# A nanobody interface on cellular retinoic acid binding protein

The surface covered by this nanobody comprised a largely hydrophobic pair of helices and the neighbouring strands and loops. It belonged to a Caligidae protein annotated as cellular retinoic acid binding protein [Bombyx mori], possibly as a single domain. No binder described here was made or assayed; all structures and outcomes were computed.

Target sequence: MVSIEGVYKRTKSDNYDAFLAEIGLNFLIRKAACMASSTLTISKSPEDKYTFKTETTMRTTSLEFKVGEDWVETMPGDNKVNCSATLEGNTLTIIQRPQDAPEKMITIVREFSDEGISVTMTIEKVVCKQFFTRQ

Starting nanobody: QVQLQESGGGLVQAGGSLRLSCAASGSISGMIVMGWYRQAPGKLRELVAAILPGGRKVYADSVKGRFTISRDNAKNTVYLQMNSLKAEDTAVYYCNASELVGFVAQDYWGQGTQVTVSS

A model of the two together, with the target as the first chain:
């Protein structure tokens, strides 16, 4: 079991533009997102609450959750997303279901190792793979 | 909270020039997409020019070679130099800033500035 807490920087990305296009983002935003750096900082409280802080050249955001406890994220425009997280071994799976469009479910599988995180993100039939190197 | 303030619009004769400015204030990074859109009466709002993080510029075909977008990151200000203006350029010009929050675009808009090109 490797520790999932740490600082990770995105060093590989494949098919991210197509993934963002399937979500419905316009060309300008997709190009900006693909060019942006991304750093993920993961911490855990004594109460087993995880904080995933994402820092990009565009914006810093935070996601807080406990594994096994569903939650709702409110995104810009009052867009509500039903979220779940499961952890099996070194693999964390987060599922995000937009309330207004549940068929646009996003599955994010993170496999942790000493080298970093292998990330697989899926929406519909479109799959994006990224690697975040442990710092 | 990001606020955008346009300036530089006005009345100009065809063939003339104007320079639009858009100052961004509030909690903004210098690494968001900024640009200009325009809307003429009875038409949909359309992209005129944008500048991406890293400096890549995008222009509508109708303005290429006549308009130049630029950005001063230290001042969080974007400019649109409009040369060889035509009557067809008459519109309200809107400054836009966009960033990605999770997988949702967050847009900020200015109030718009009128550009009128007389023939």

Residues are numbered sequentially along each chain, without an antibody numbering scheme. In the starting design, CDR1 lay beside target T57 and M58, while CDR2 covered target L28, K31 and A32. CDR3 reached from the helices to target R59, M75 and P76. This design served as the initial lead, and each variant was built from, and compared with, the current lead.

## The helices and the adjoining cleft

The model predicted that if L52→T + F103→M + V104→I were engineered into the binder, the target would find it a far looser partner. Binder L52 in CDR2 had rested on target K31. In CDR3, F103 had occupied a cleft formed by target F19, L20, I23, I106 and M121, and V104 had touched M75 and P76. The variant could not be placed reliably, so the loss could not be traced to any one replacement.

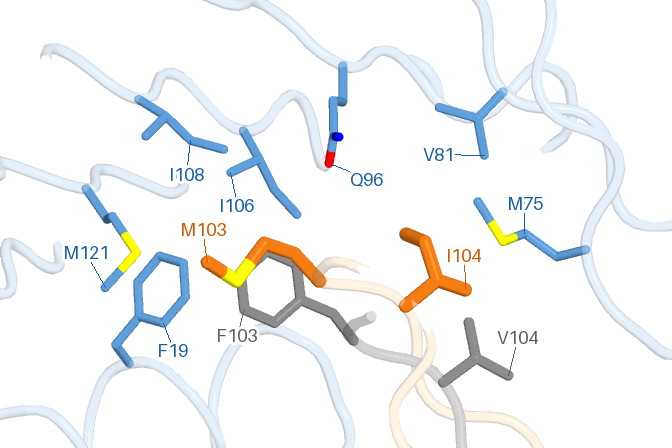
F103→M and V104→I near target F19, M75, I106 and M121, with old side chains in gray, new ones in orange and target residues in blue. The close-ups each come from a single predicted structure, whose polar contacts are dashed; the discussion ignores those that don't recur across predictions.

For L52→Y alone, the predicted call was weaker binding. The tyrosine spread across target L28, K31, A32 and M35 and formed a hydrogen bond to the L28 backbone. However, binder V58 left target L28, and binder E99 stopped packing against R59. The larger ring may have gained its contacts at the expense of the fit elsewhere.

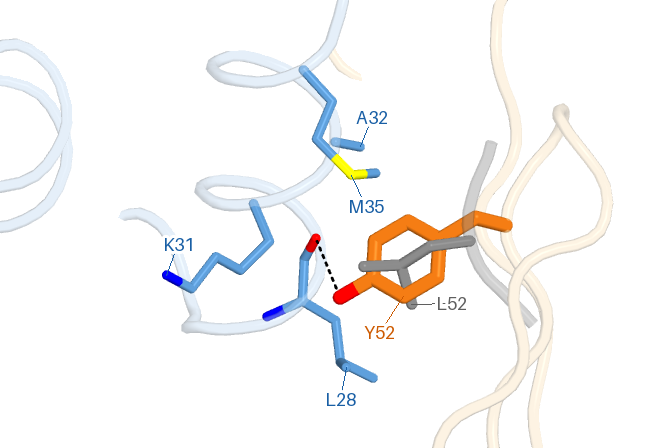
L52→Y beside target L28, K31, A32 and M35.

In the S98→H variant, the binder's modelled hold on the target was weaker. This CDR3 serine had only grazed target I29 and M58, whereas histidine pressed against N26 and I29, and the binder shifted. CDR1 gained helix contacts, but binder E99 and V101 both parted from target R59. Breaking the E99 salt bridge probably contributed to the decline.

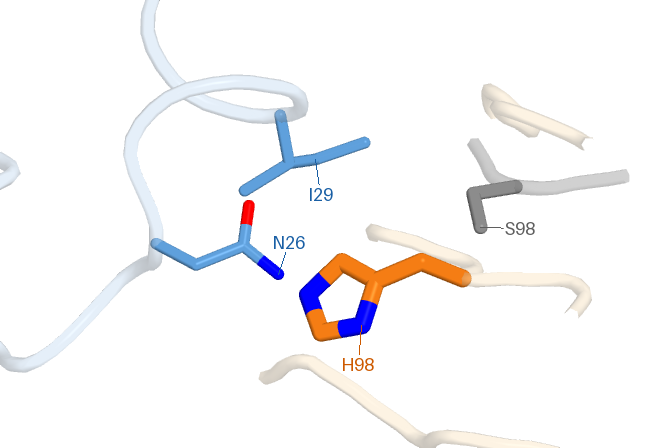
S98→H with target N26 and I29.

In the computational screen, L100→Y was predicted to weaken binding. Tyrosine kept the contacts that the CDR3 leucine had made with target L25 and I29, and also reached A33. Binder E99 again lost its salt bridge with target R59, suggesting that extra bulk against the helices disturbed the neighbouring charge pair.

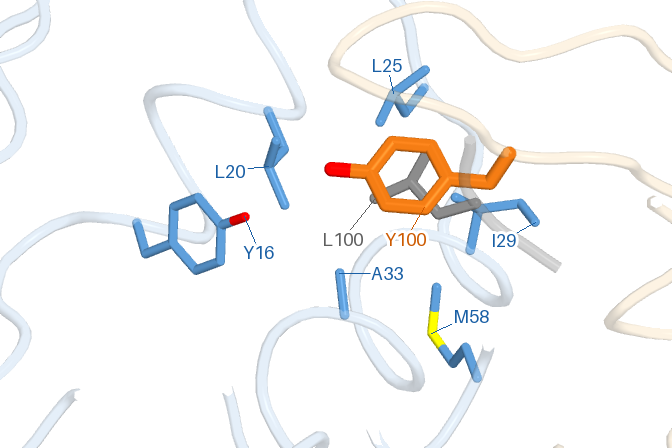
L100→Y among target L20, L25, I29 and A33.

## CDR1 and CDR2 along the helical face

When P53→L was introduced into CDR2, predicted binding improved. Proline had touched target A32, whereas leucine lay against M58, a suitable partner for an aliphatic side chain. Binder I32 also settled onto target I29, A32 and A33, while E99 gave up packing on R59 but kept the salt bridge. The gain plausibly came from this broader hydrophobic contact, and the variant became the current lead.

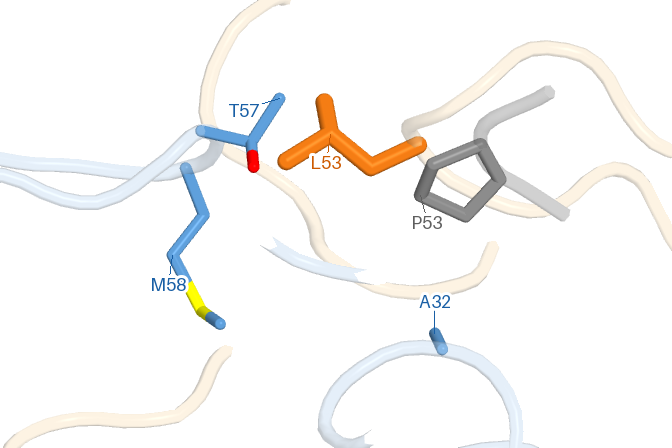
P53→L near target A32, T57 and M58.

Modelling placed I32→R far below the current lead. The CDR1 isoleucine had covered target I29, A32 and A33, but arginine retained only I29. This nonpolar patch offered no counter-charge, so the likely costs were lost packing and a poorly accommodated guanidinium group.

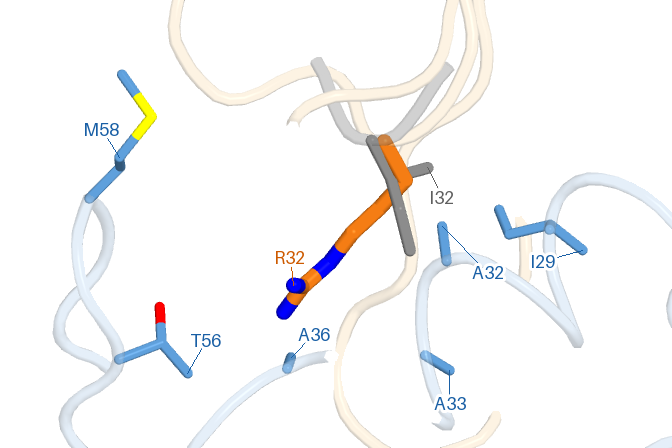
I32→R facing target I29, A32 and A33.

With L52→N built into the binder, the target was expected to find it a much looser partner. In the current lead, leucine lay against target L28, K31 and A32. Asparagine scarcely reached them, and binder I32 lost target A33. Together with the tyrosine result, this suggested that the position needed both nonpolar character and moderate size.

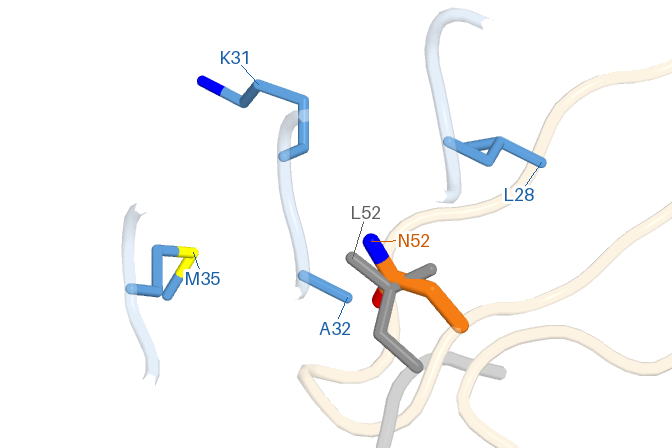
L52→N beside target L28, K31 and A32.

## The region around target R59

The computed verdict on E99→G was weaker binding. Removing this CDR3 side chain abolished the salt bridge with target R59 and left only a glancing contact with I29. Binder I32 and L52 also lost target A33 and A32, respectively. The result supported a role for the charge pair, although glycine may also have loosened the loop.

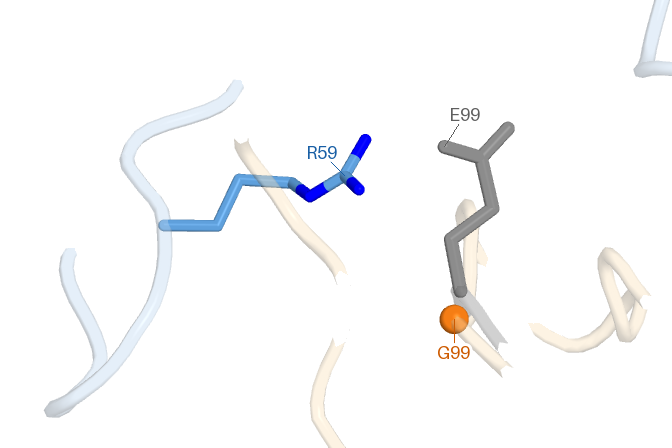
E99→G opposite target R59.

In the G30→S + I32→V + V104→S variant, the predicted hold on the target was essentially unchanged. In CDR1, S30 formed a hydrogen bond to target R59, which glycine had only brushed, and V32 kept I29 while exchanging A32 and A33 for M58. Binder S104 touched target M75, as valine had. The smaller side chains appeared tolerable in this combination, but the variant was not retained.

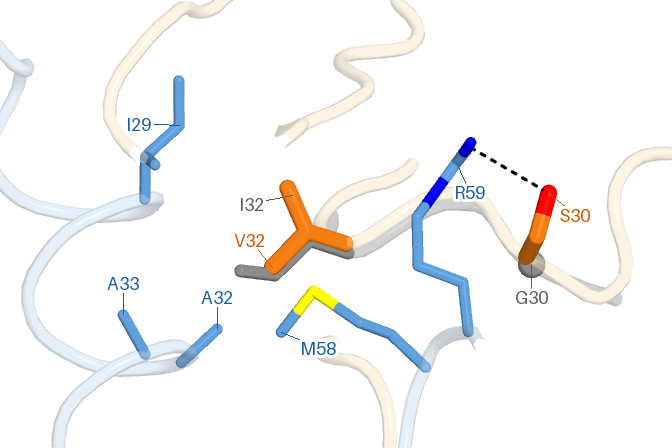
I32→V and G30→S near target I29, A32, A33, M58 and R59.

## The patch around target L28 and K31

The screen predicted that V33→L would weaken binding. The CDR1 valine had contacted both target L28 and I29, whereas leucine reached only L28, and binder R56 lost its packing against target K31. Since both side chains are hydrophobic, the difference probably lay in shape, with the compact valine fitting the helix better.

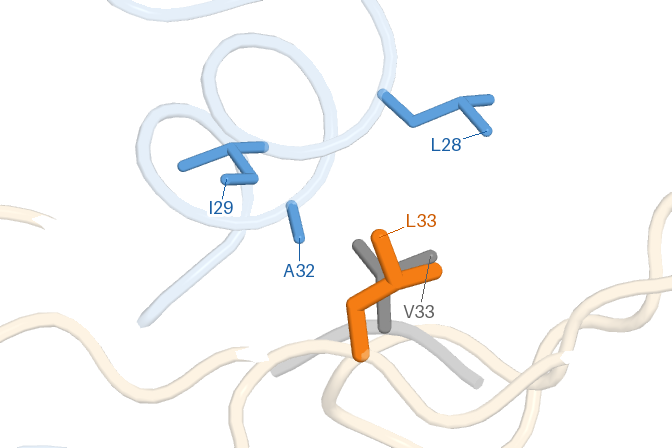
V33→L against target L28, I29 and A32.

When R56→Y + V58→E + A105→S entered the current lead, computed binding improved. In CDR2, R56 had held a positive charge close to target K31. Tyrosine preserved the packing on K31 and M35 and added a hydrogen bond to the lysine. Binder E58 stayed on target L28, and S105 in CDR3, like alanine, only skimmed L25 and I29. Binder L53 also gained target A32, M35 and A36. Relief of charge repulsion was a plausible explanation, although no replacement was isolated. All three were carried forward.

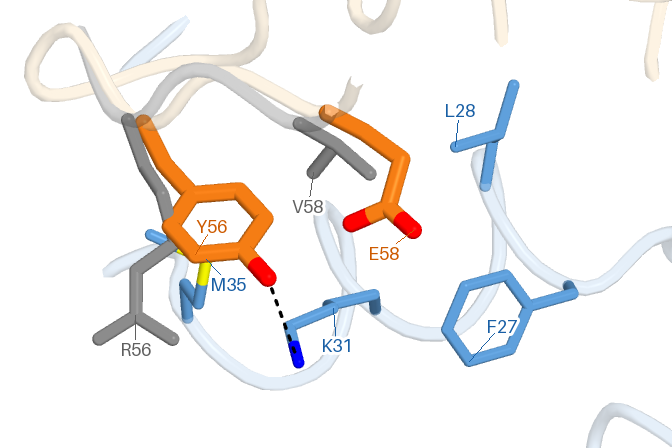
R56→Y and V58→E near target L28, K31 and M35.

## The cleft and its rim

The prediction for G30→S + V104→S + Q106→F was about level with the current lead. Binder G30 now formed a backbone hydrogen bond to target R59, and serine also bonded to that residue. In CDR3, S104 kept target M75 but lost N79, while F106 replaced the glutamine's hydrogen bond to the G77 backbone with packing, and remained on P76. These exchanges brought no net advantage and were not kept.

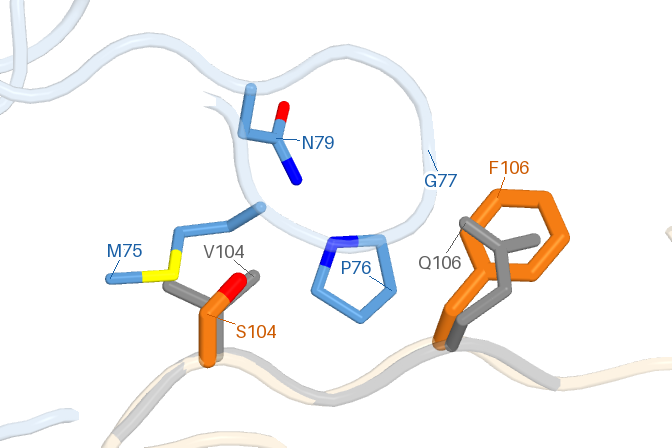
V104→S and Q106→F beside target M75, P76, G77 and N79.

If given G30→S + Q106→F + D107→S, the binder was expected to be about as tight a partner as before. Binder S30 both bonded to and packed against target R59, and F106 again traded a hydrogen bond for packing over P76 and G77. Neither aspartate nor serine at CDR3 position 107 made steady contact. The rim seemed to accept polar or aromatic chemistry at position 106, and the lead stood.

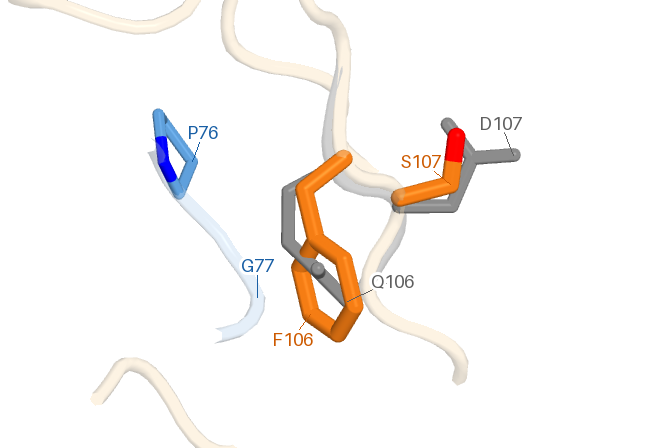
Q106→F and D107→S, with target P76 and G77.

For V33→W + Y56→P + F103→Y, the predicted call was far weaker binding. No dependable binding geometry emerged, so the new contacts were unknown. Tryptophan might have crowded target L28 and I29, proline removed the ring that had engaged K31 and M35, and tyrosine added a hydroxyl to the side chain occupying the nonpolar cleft. Any of these could have contributed.

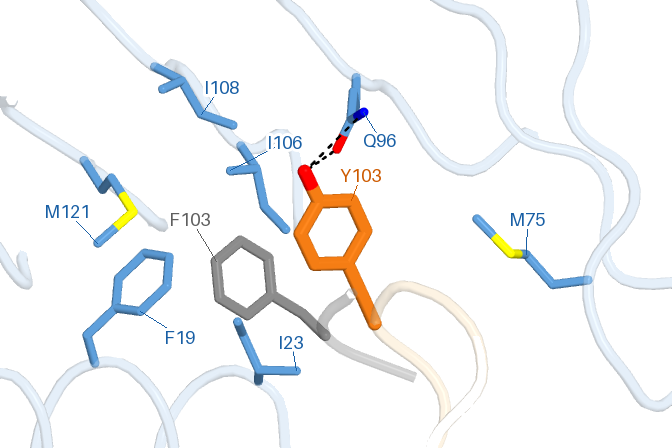
F103→Y among target F19, I23, I106 and M121.

In the variant with G30→S alone, the modelled hold was about the same. Serine packed against target R59 in place of the glycine's backbone hydrogen bond. This agreed with the three combinations containing it, in which its mode of contact varied without a net benefit. Glycine was retained.

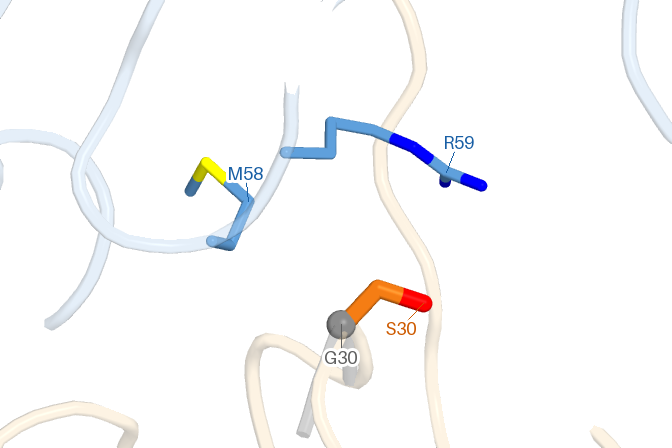
G30→S next to target M58 and R59.

Computation indicated that S29→I + V101→Y + F103→R would greatly weaken binding. In CDR1, I29 lost the serine's faint contact with target M58, while Y101 in CDR3 kept the valine's contacts with R59 and P76. Binder R103 retained target I23 and I106 but lost F19, L20 and M121, and binder L53 left A32, M35 and A36. A new backbone hydrogen bond from binder L100 to target R59 did not compensate. Placing a charge at the hydrophobic cleft was the likeliest cause, though it was not examined separately.

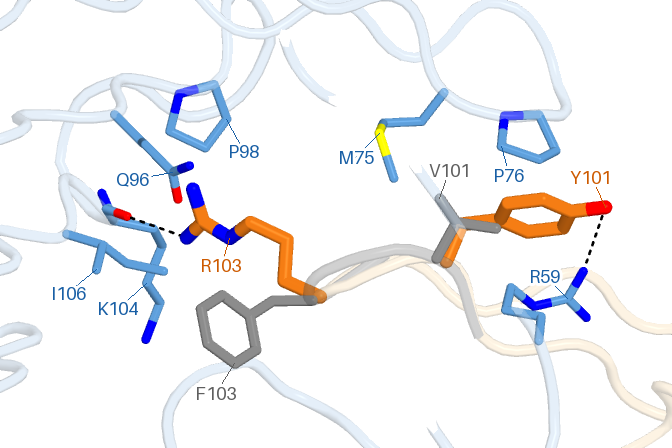
F103→R and V101→Y near target R59, M75, P76 and I106.

## The flanks of CDR2 and CDR3

When S98→E was introduced, predicted binding held steady. Glutamate kept the serine's packing on target I29 and added a hydrogen bond to N26, but binder L53 lost target A32 and M35. Gain and loss may have cancelled. As with histidine, reaching N26 brought no advantage, and serine remained.

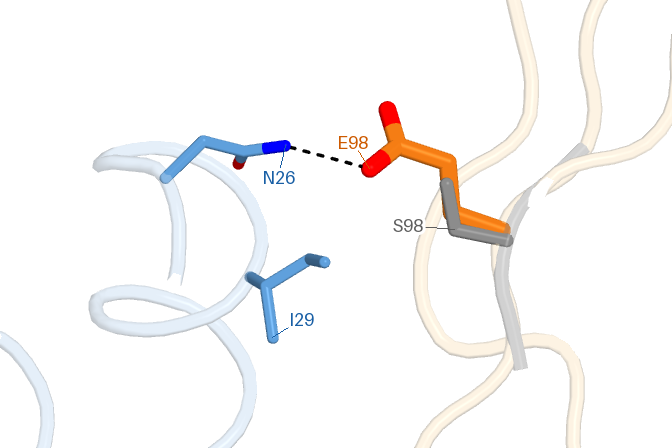
S98→E with target N26 and I29.

Modelling placed G54→A + G55→I + D107→S above the current lead. None of the original residues had made steady contact. In CDR2, A54 now packed against target M58 and I55 remained off the target, while S107 lightly touched N26 and I29. Binder I32 lost target I29, A50 lost L28, and Y56 lost its hydrogen bond to K31. The contacts therefore explained the gain only in part; replacing two glycines may also have stiffened CDR2. All three replacements were retained.

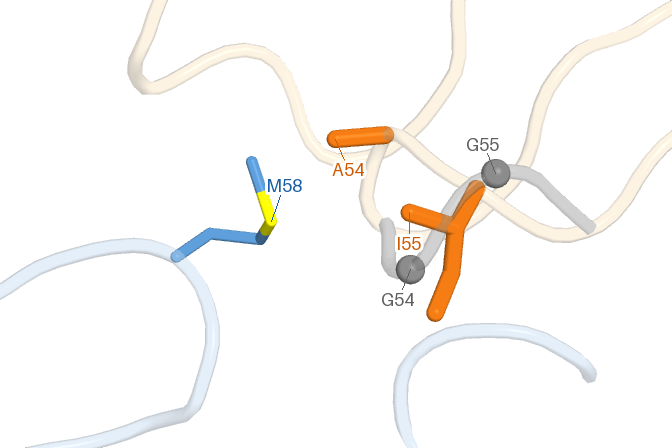
G54→A and G55→I near target M58, with the previous binder superimposed on the new pose.

## Requirements of the target surface

That variant was the best overall, carrying P53→L + G54→A + G55→I + R56→Y + V58→E + A105→S + D107→S. It was predicted to bind far better than the starting design, with a confidently modelled interface in which binder E58 formed a salt bridge with target K31.

Final nanobody: QVQLQESGGGLVQAGGSLRLSCAASGSISGMIVMGWYRQAPGKLRELVAAILLAIYKEYADSVKGRFTISRDNAKNTVYLQMNSLKAEDTAVYYCNASELVGFVSQSYWGQGTQVTVSS

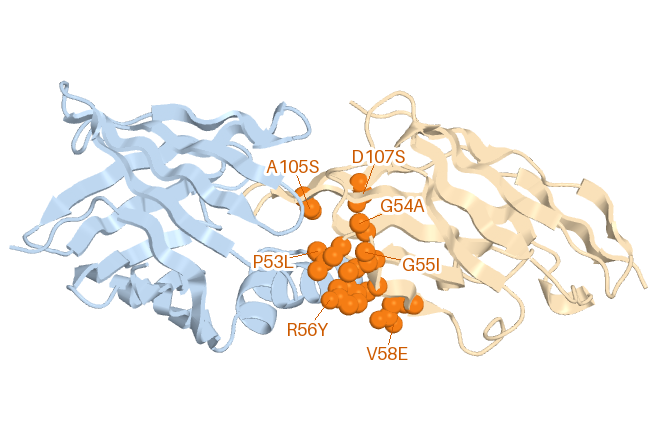
The final complex, with the target in pale blue, the binder in pale orange and side chains that differ from the start as orange spheres.

The predictions favored compact hydrophobic side chains along the target's helices: binder I32, V33, L52 and L100 over the stretch from L25 to A33, and L53 with A54 against M58. The cleft lined by target F19, L20, I23, I106 and M121 appeared to suit phenylalanine at position 103, although that residue was only ever replaced in combination. The target's basic residues were best met by acidic partners, with binder E99 at R59 and binder E58 at K31 beside an uncharged Y56. Positions 30, 104 and 106 were more permissive.

The predictions disfavored positive charge against the nonpolar patches, a small polar residue at position 52, and added bulk at positions 33, 52 and 100. Extra contacts were not expected to help when they came at the cost of the salt bridge to target R59.